Biochemist: The target is a CdiI immunity protein domain-containing protein from Nocardiopsis: MEHPTMEELSDIEEAFGIYLHQDWTIDGNTLEEVFHENDGFEGFRIGVKKGARLLIDSELTELELEKLIAGSWGVGYEPEVEGFENWRSALREIVRLCEAYDQEA

The starting binder is a nanobody, numbered sequentially along its chain: QVQLVESGGGLVQPGGSLRLSCAASGSIDRITFMGWYRQAPGEQRESVASMDENGRAYYADSVKGRFTISRDNAKNTVALQMNSLKPEDTAVYYCHALAIVEGYYVDYWGQGTQVTVSS

Structural biologist: Every structure and binding outcome here comes from computation, not measurement.

Biochemist: The first trial is I100L in the binder's CDR3, where Ile100 rests against target Met6. Does it sacrifice binding strength?

Structural biologist: No, predicted strength is preserved. Leucine still meets Met6, so a similarly sized aliphatic side chain seems to serve equally well. The starting design remains the current lead.

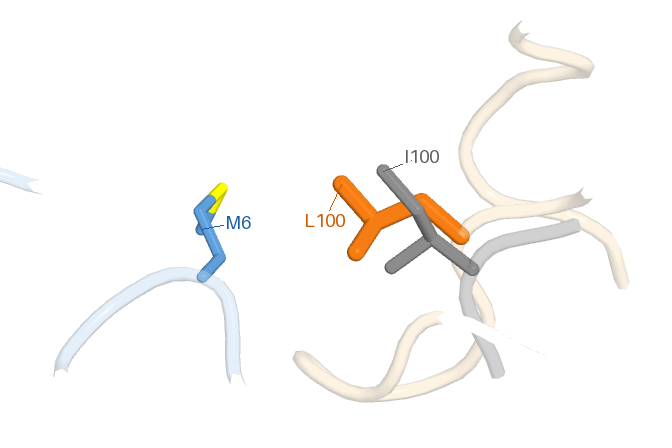
I100L beside target Met6, with the old side chain gray, the new one orange and target residues blue. These views use one predicted model apiece and draw its polar contacts as dashes; the text counts only contacts that most of the models share.

Biochemist: Ser50, in CDR2, lies against target Lys67 and hydrogen-bonds to it. What is your verdict on S50I: help, hindrance or neither?

Structural biologist: A predicted hindrance, with no reliable placement for the variant. Isoleucine removes the hydroxyl and adds bulk, probably both unwelcome beside that lysine.

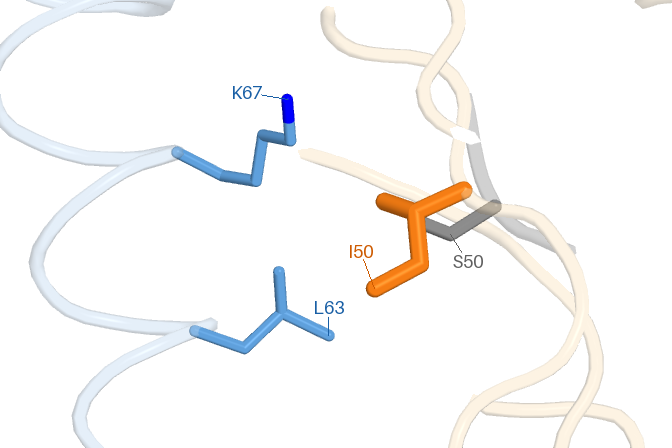
S50I with target Leu63 and Lys67.

Biochemist: Thr32, in CDR1, only grazes target Leu68 and Ser72. Does T32I give better affinity than the current lead?

Structural biologist: No, computed affinity is about equal. Isoleucine settles against Leu68 and binder Arg30 gains a hydrogen bond to target Ser72, but binder His96 loses its bond to target Glu64. The changes may cancel, and threonine stays.

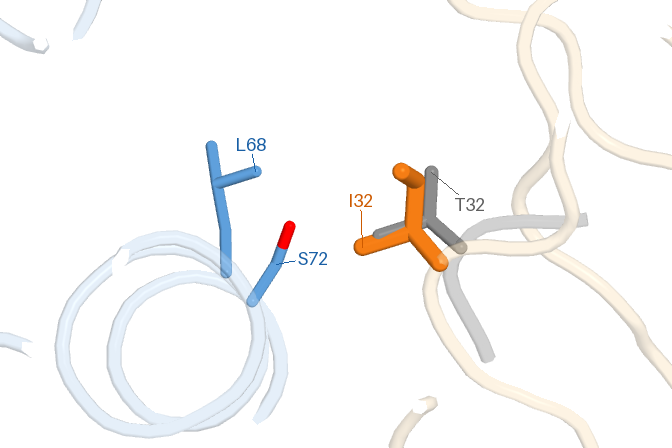
T32I with target Leu68 and Ser72.

Biochemist: Leu98, in CDR3, contacts target Leu60. Tell me whether L98F affects binding.

Structural biologist: It doesn't appear to in the predictions. The ring keeps Leu60 and reaches target His3, while binder Tyr37 replaces His96 in bonding to target Glu64. There seems to be room for a ring but no reward, so leucine stays.

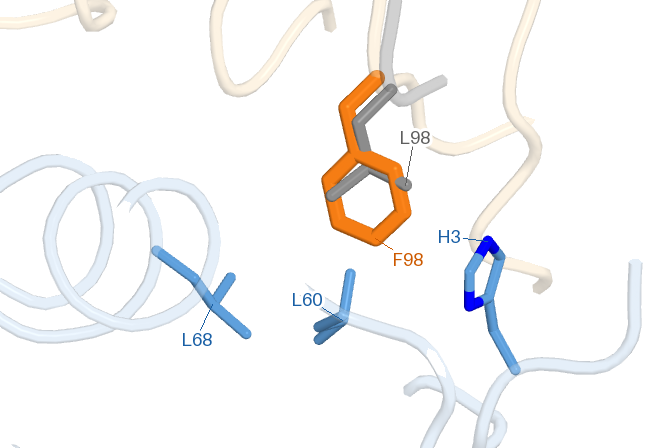
L98F with target His3, Leu60 and Leu68.

Biochemist: Phe33, in CDR1, lies against target Glu64 and Lys67. Rank F33M against the current lead.

Structural biologist: The lead is predicted to bind far more strongly, and the variant's position is uncertain. A flexible methionine probably cannot replace a flat ring against the carbon stems of those charged side chains.

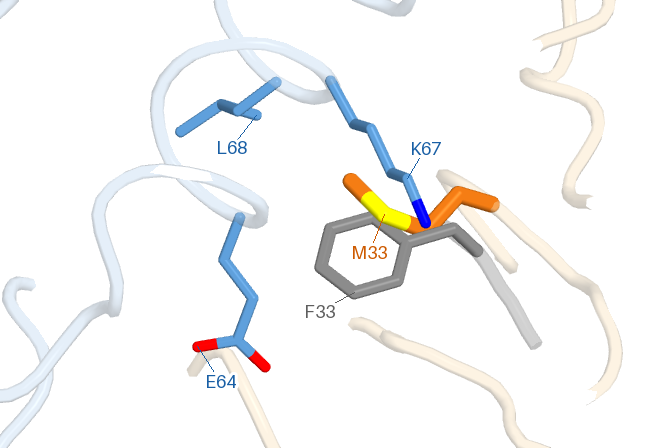
F33M with target Glu64, Lys67 and Leu68.

Biochemist: Next, F33Y changes that same ring, and Y58D replaces a CDR2 tyrosine touching target Lys67. Would the pair compromise the binder's hold?

Structural biologist: Yes, the hold is expected to weaken, and no dependable structure emerges. The added hydroxyl might crowd position 33, or aspartate might cover Lys67 poorly despite its opposite charge. Neither mutation is tested alone.

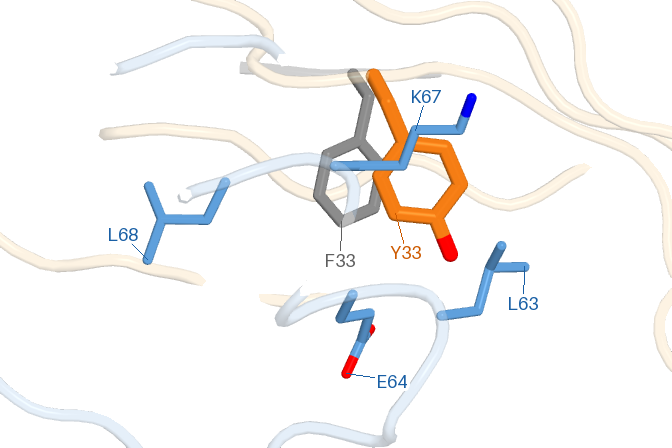
F33Y with target Leu63, Glu64, Lys67 and Leu68.

Biochemist: Now F33Y comes with G103P in CDR3, where Gly103 makes a backbone-to-backbone hydrogen bond with target Met6. Is strength sacrificed?

Structural biologist: Yes, heavily, by prediction, and the arrangement is unresolved. Proline restricts the backbone and lacks an amide hydrogen, which could disrupt that pairing, but Tyr33 may share the blame.

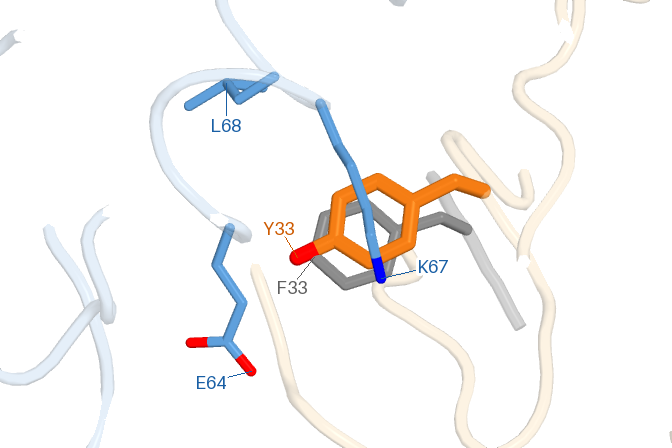
F33Y with target Glu64, Lys67 and Leu68.

Biochemist: And your verdict on G103I alone, at that same backbone contact?

Structural biologist: A hindrance in the model, which cannot place the variant with confidence. The loop may need glycine's small size or backbone freedom to reach target Met6.

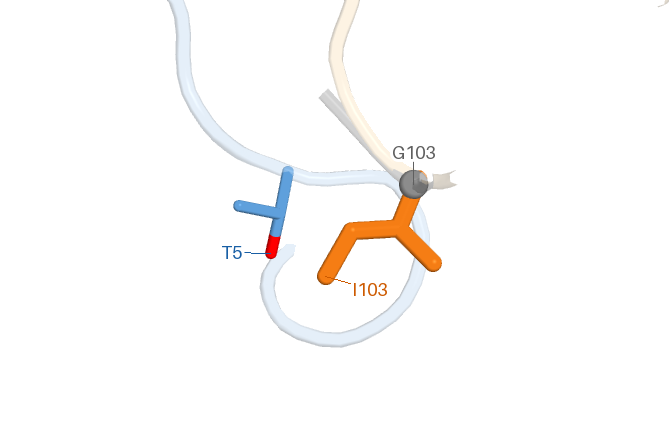
G103I beside target Thr5.

Biochemist: Back to Ser50, the hydrogen-bond partner of target Lys67. Does S50K improve affinity?

Structural biologist: No, predicted affinity is far poorer, with no trustworthy binding geometry. Like isoleucine, lysine is probably too large, and it also brings positive charge up to Lys67.

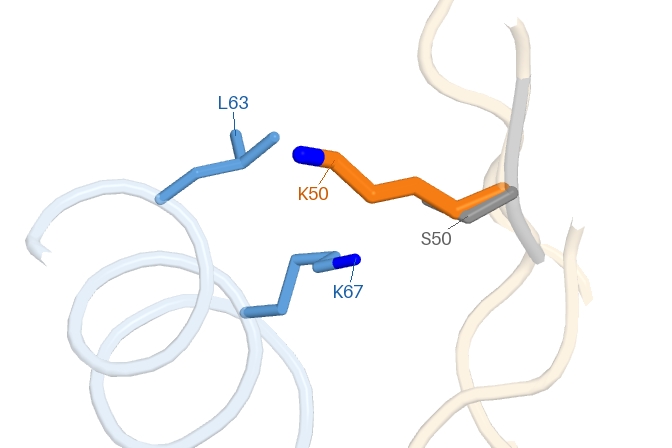
S50K laid onto the earlier design's pose, with target Leu63 and Lys67.

Biochemist: His96, in CDR3, hydrogen-bonds to target Glu64. Does H96K affect binding?

Structural biologist: It seems to: modelled binding weakens, and the contacts cannot be read reliably. Lysine looks a natural partner for glutamate, but its length and shape may not fit here.

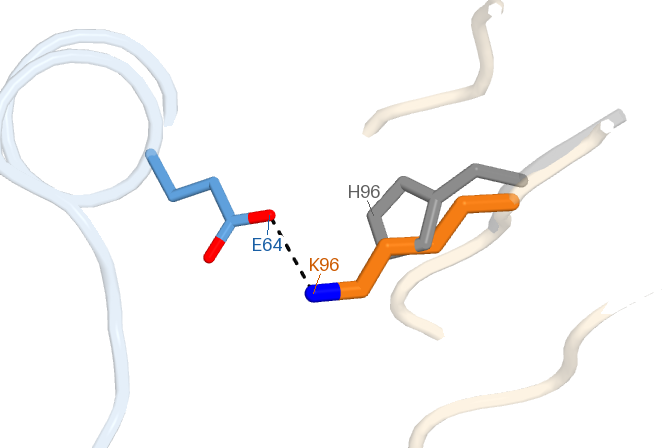
H96K beside target Glu64.

Biochemist: L98M revisits the leucine touching target Leu60. Which binds more strongly, variant or current lead?

Structural biologist: The lead, according to the predictions, which leave the variant's placement in doubt. Since phenylalanine is tolerated, greasiness alone seems insufficient; a branched or ring-shaped side chain may fit more firmly.

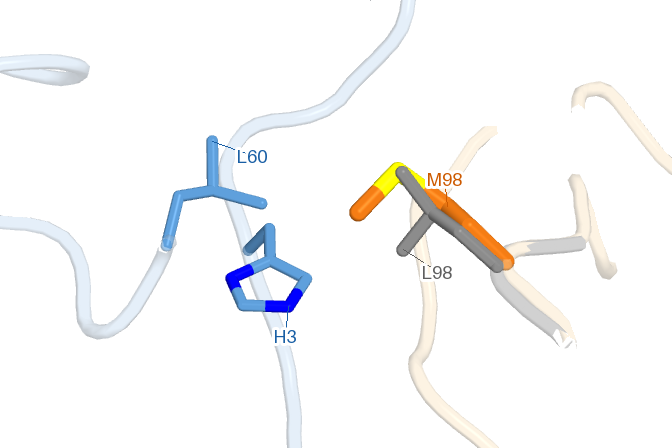
L98M with target His3 and Leu60.

Biochemist: Asp107, in CDR3, touches and hydrogen-bonds to target His3, and sits near the like-charged target Glu64. Would D107F compromise the hold?

Structural biologist: Likely so: it is predicted to loosen, with no clear docking arrangement. Phenylalanine removes the repulsion, but presumably costs the hydrogen bond and offers the nearby acid nothing polar.

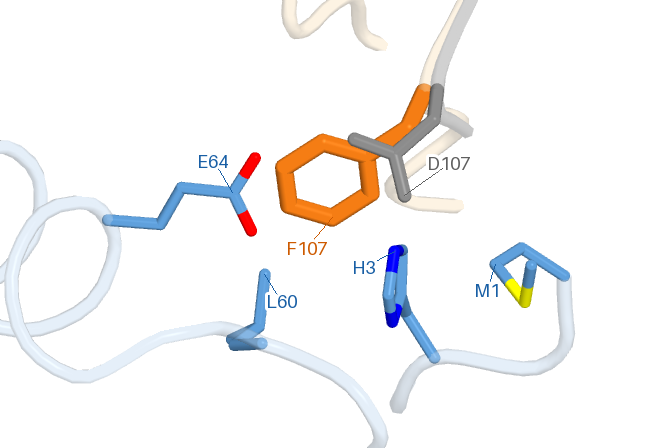
D107F laid onto the earlier design's pose, with target Met1, His3, Leu60 and Glu64.

Biochemist: Glu53, in CDR2, hydrogen-bonds to target Ser72, while Tyr105, in CDR3, nestles among target His3, Thr5, Met6, Leu9 and Leu68. Do E53S and Y105F together sacrifice strength?

Structural biologist: Yes, the computed loss is large, and the complex is poorly defined. Serine may be a poor partner for Ser72, or the tyrosine hydroxyl may matter; this trial cannot separate them.

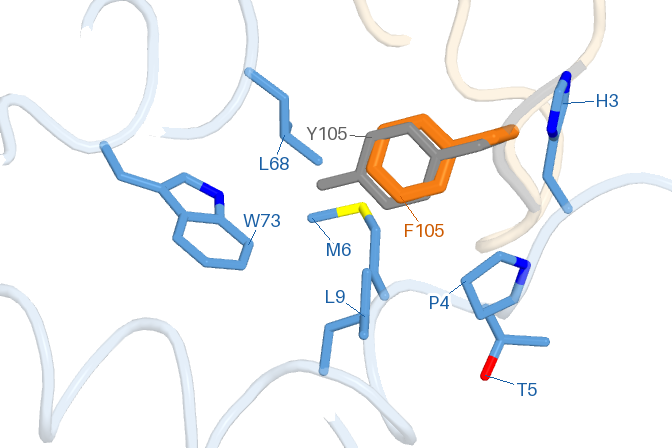
Y105F with target His3, Pro4, Thr5, Met6, Leu9, Leu68 and Trp73.

Biochemist: Ser50 and Tyr58 both meet target Lys67. Is S50R with Y58R a help or a hindrance?

Structural biologist: A severe hindrance, the model suggests, without settling on a structure. Bulky positive side chains around Lys67 plausibly crowd and repel it, in keeping with S50K, though their separate effects are unknown.

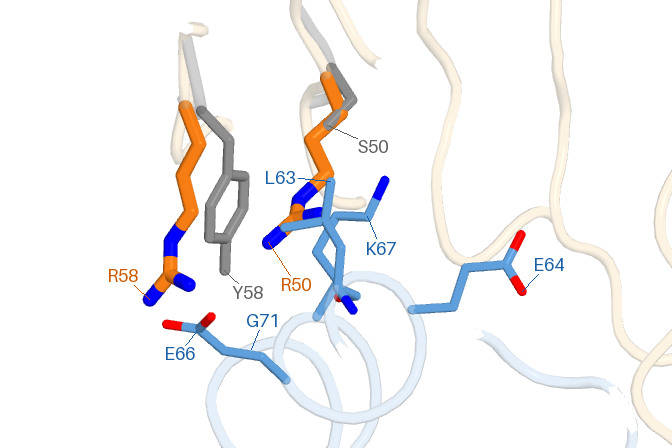
S50R and Y58R laid onto the earlier design's pose, with target Leu63, Glu64, Glu66, Lys67 and Gly71.

Biochemist: Returning to Ile100, against target Met6: does I100F give better affinity?

Structural biologist: No, expected affinity is much poorer, and the fit is uncertain. With leucine tolerated, the likeliest reading is that a ring is too big here.

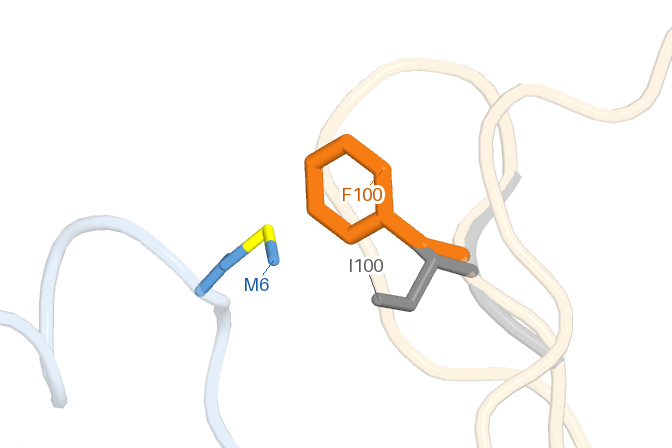
I100F beside target Met6.

Biochemist: D107K again replaces the aspartate bonded to target His3 and close to Glu64. Tell me whether binding changes.

Structural biologist: It seems to: predicted binding improves greatly. Lys107 forms a salt bridge with target Glu64, hydrogen-bonds to the backbone of target Glu59 and lies along Leu60. Binder Tyr37 also bonds to Glu64, although positions 105 and 107 lose touch with His3. Turning repulsion into attraction, which phenylalanine cannot do, probably explains the gain. This becomes the current lead.

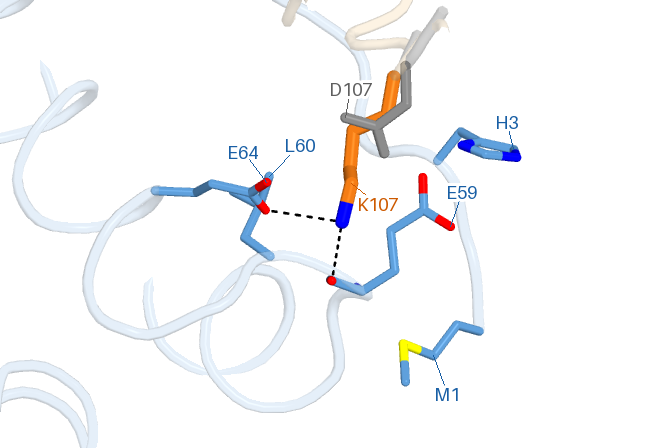
D107K with target Met1, His3, Glu59, Leu60 and Glu64.

Biochemist: On that background, Y58F alters the ring against target Lys67, and K107R replaces the lysine bridging to target Glu64. How does the pair rank?

Structural biologist: The current lead has the stronger predicted binding. Yet Arg107 forms salt bridges with both Glu59 and Glu64, and Phe58 adds target Gly71 to its Lys67 contact. Arginine does lose the snug contact along Glu64, but the contacts don't really explain the drop. Neither mutation is kept.

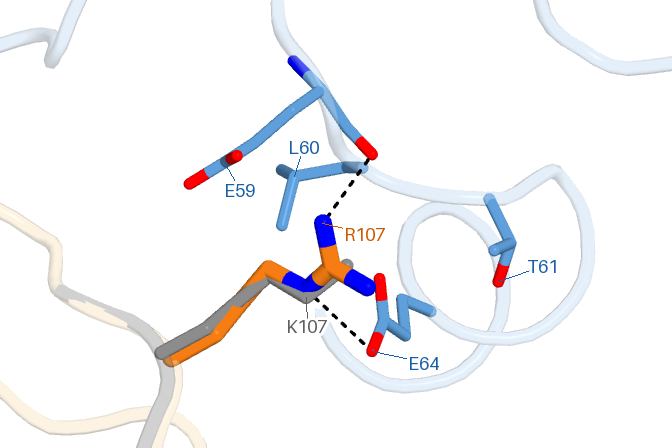
K107R with target Glu59, Leu60, Thr61 and Glu64.

Biochemist: In the current lead, Glu53 touches target Ser72 and hydrogen-bonds to it. Would E53D compromise the hold?

Structural biologist: Unlikely; the hold is predicted to tighten. Aspartate keeps both interactions, and binder Asn54 gains a hydrogen bond to the Ser72 backbone. The shorter acid may draw CDR2 closer. E53D joins D107K in the current lead.

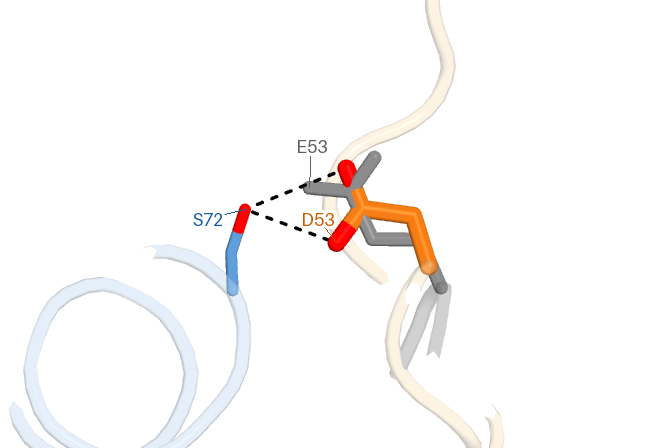
E53D beside target Ser72.

Biochemist: In CDR2, Asp52 rests on target Gly71 and Tyr58 on target Lys67. Does D52A with Y58F sacrifice strength?

Structural biologist: No, computed strength improves, and both are kept. Ala52 still meets Gly71, while Phe58 spans target Glu66, Lys67 and Gly71. Binder Arg30 bonds to target Ser72 and framework Ser47 to Lys67, though Asn54 loses its Ser72 bond. Less polar groups may sit more comfortably against this helix, but neither mutation can be credited alone. Y58F appearing here makes arginine the likelier culprit in the earlier pair, without proving it.

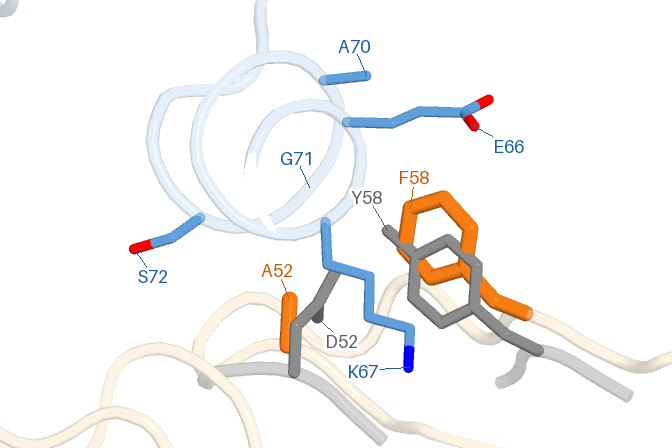
Y58F and D52A with target Glu66, Lys67, Ala70, Gly71 and Ser72.

Biochemist: Which design is best overall?

Structural biologist: This one, carrying D52A, E53D, Y58F and D107K. It has a confidently modelled interface and is predicted to bind far better than the start: QVQLVESGGGLVQPGGSLRLSCAASGSIDRITFMGWYRQAPGEQRESVASMADNGRAFYADSVKGRFTISRDNAKNTVALQMNSLKPEDTAVYYCHALAIVEGYYVKYWGQGTQVTVSS

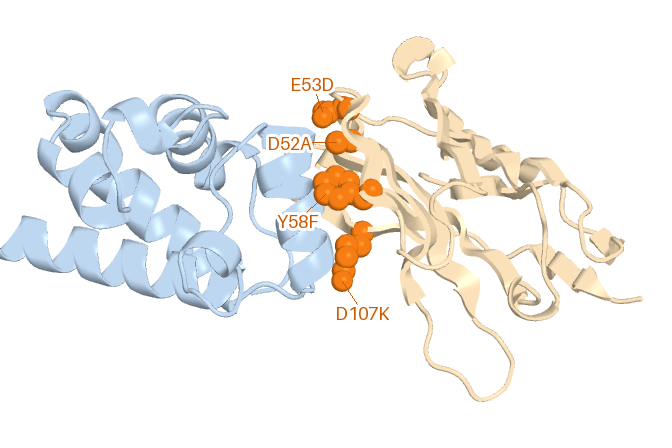
The final complex, target pale blue and binder pale orange, with side chains that differ from the start as orange spheres.

Biochemist: So what does this target want from a binder?

Structural biologist: The predictions favor lysine at binder position 107, facing target Glu59 and Glu64, with histidine retained at 96. Around target Lys67, they favor a small serine at 50 and phenylalanine at 33. Near target Gly71 and Ser72, they favor aspartate at 53 and the combination of Ala52 with Phe58.

Along CDR3, they favor leucine or phenylalanine at 98 against target Leu60, isoleucine or leucine at 100 against target Met6, and glycine at 103 for the backbone pairing. Tyr105, lying against target Thr5, Met6 and Leu9, is best retained, though it is never changed alone.

They argue against bulk or positive charge at 50, methionine at 33 or 98, lysine at 96, a ring at 100 or 107, and a large side chain at 103. Extra contacts or salt bridges alone do not guarantee stronger predicted binding.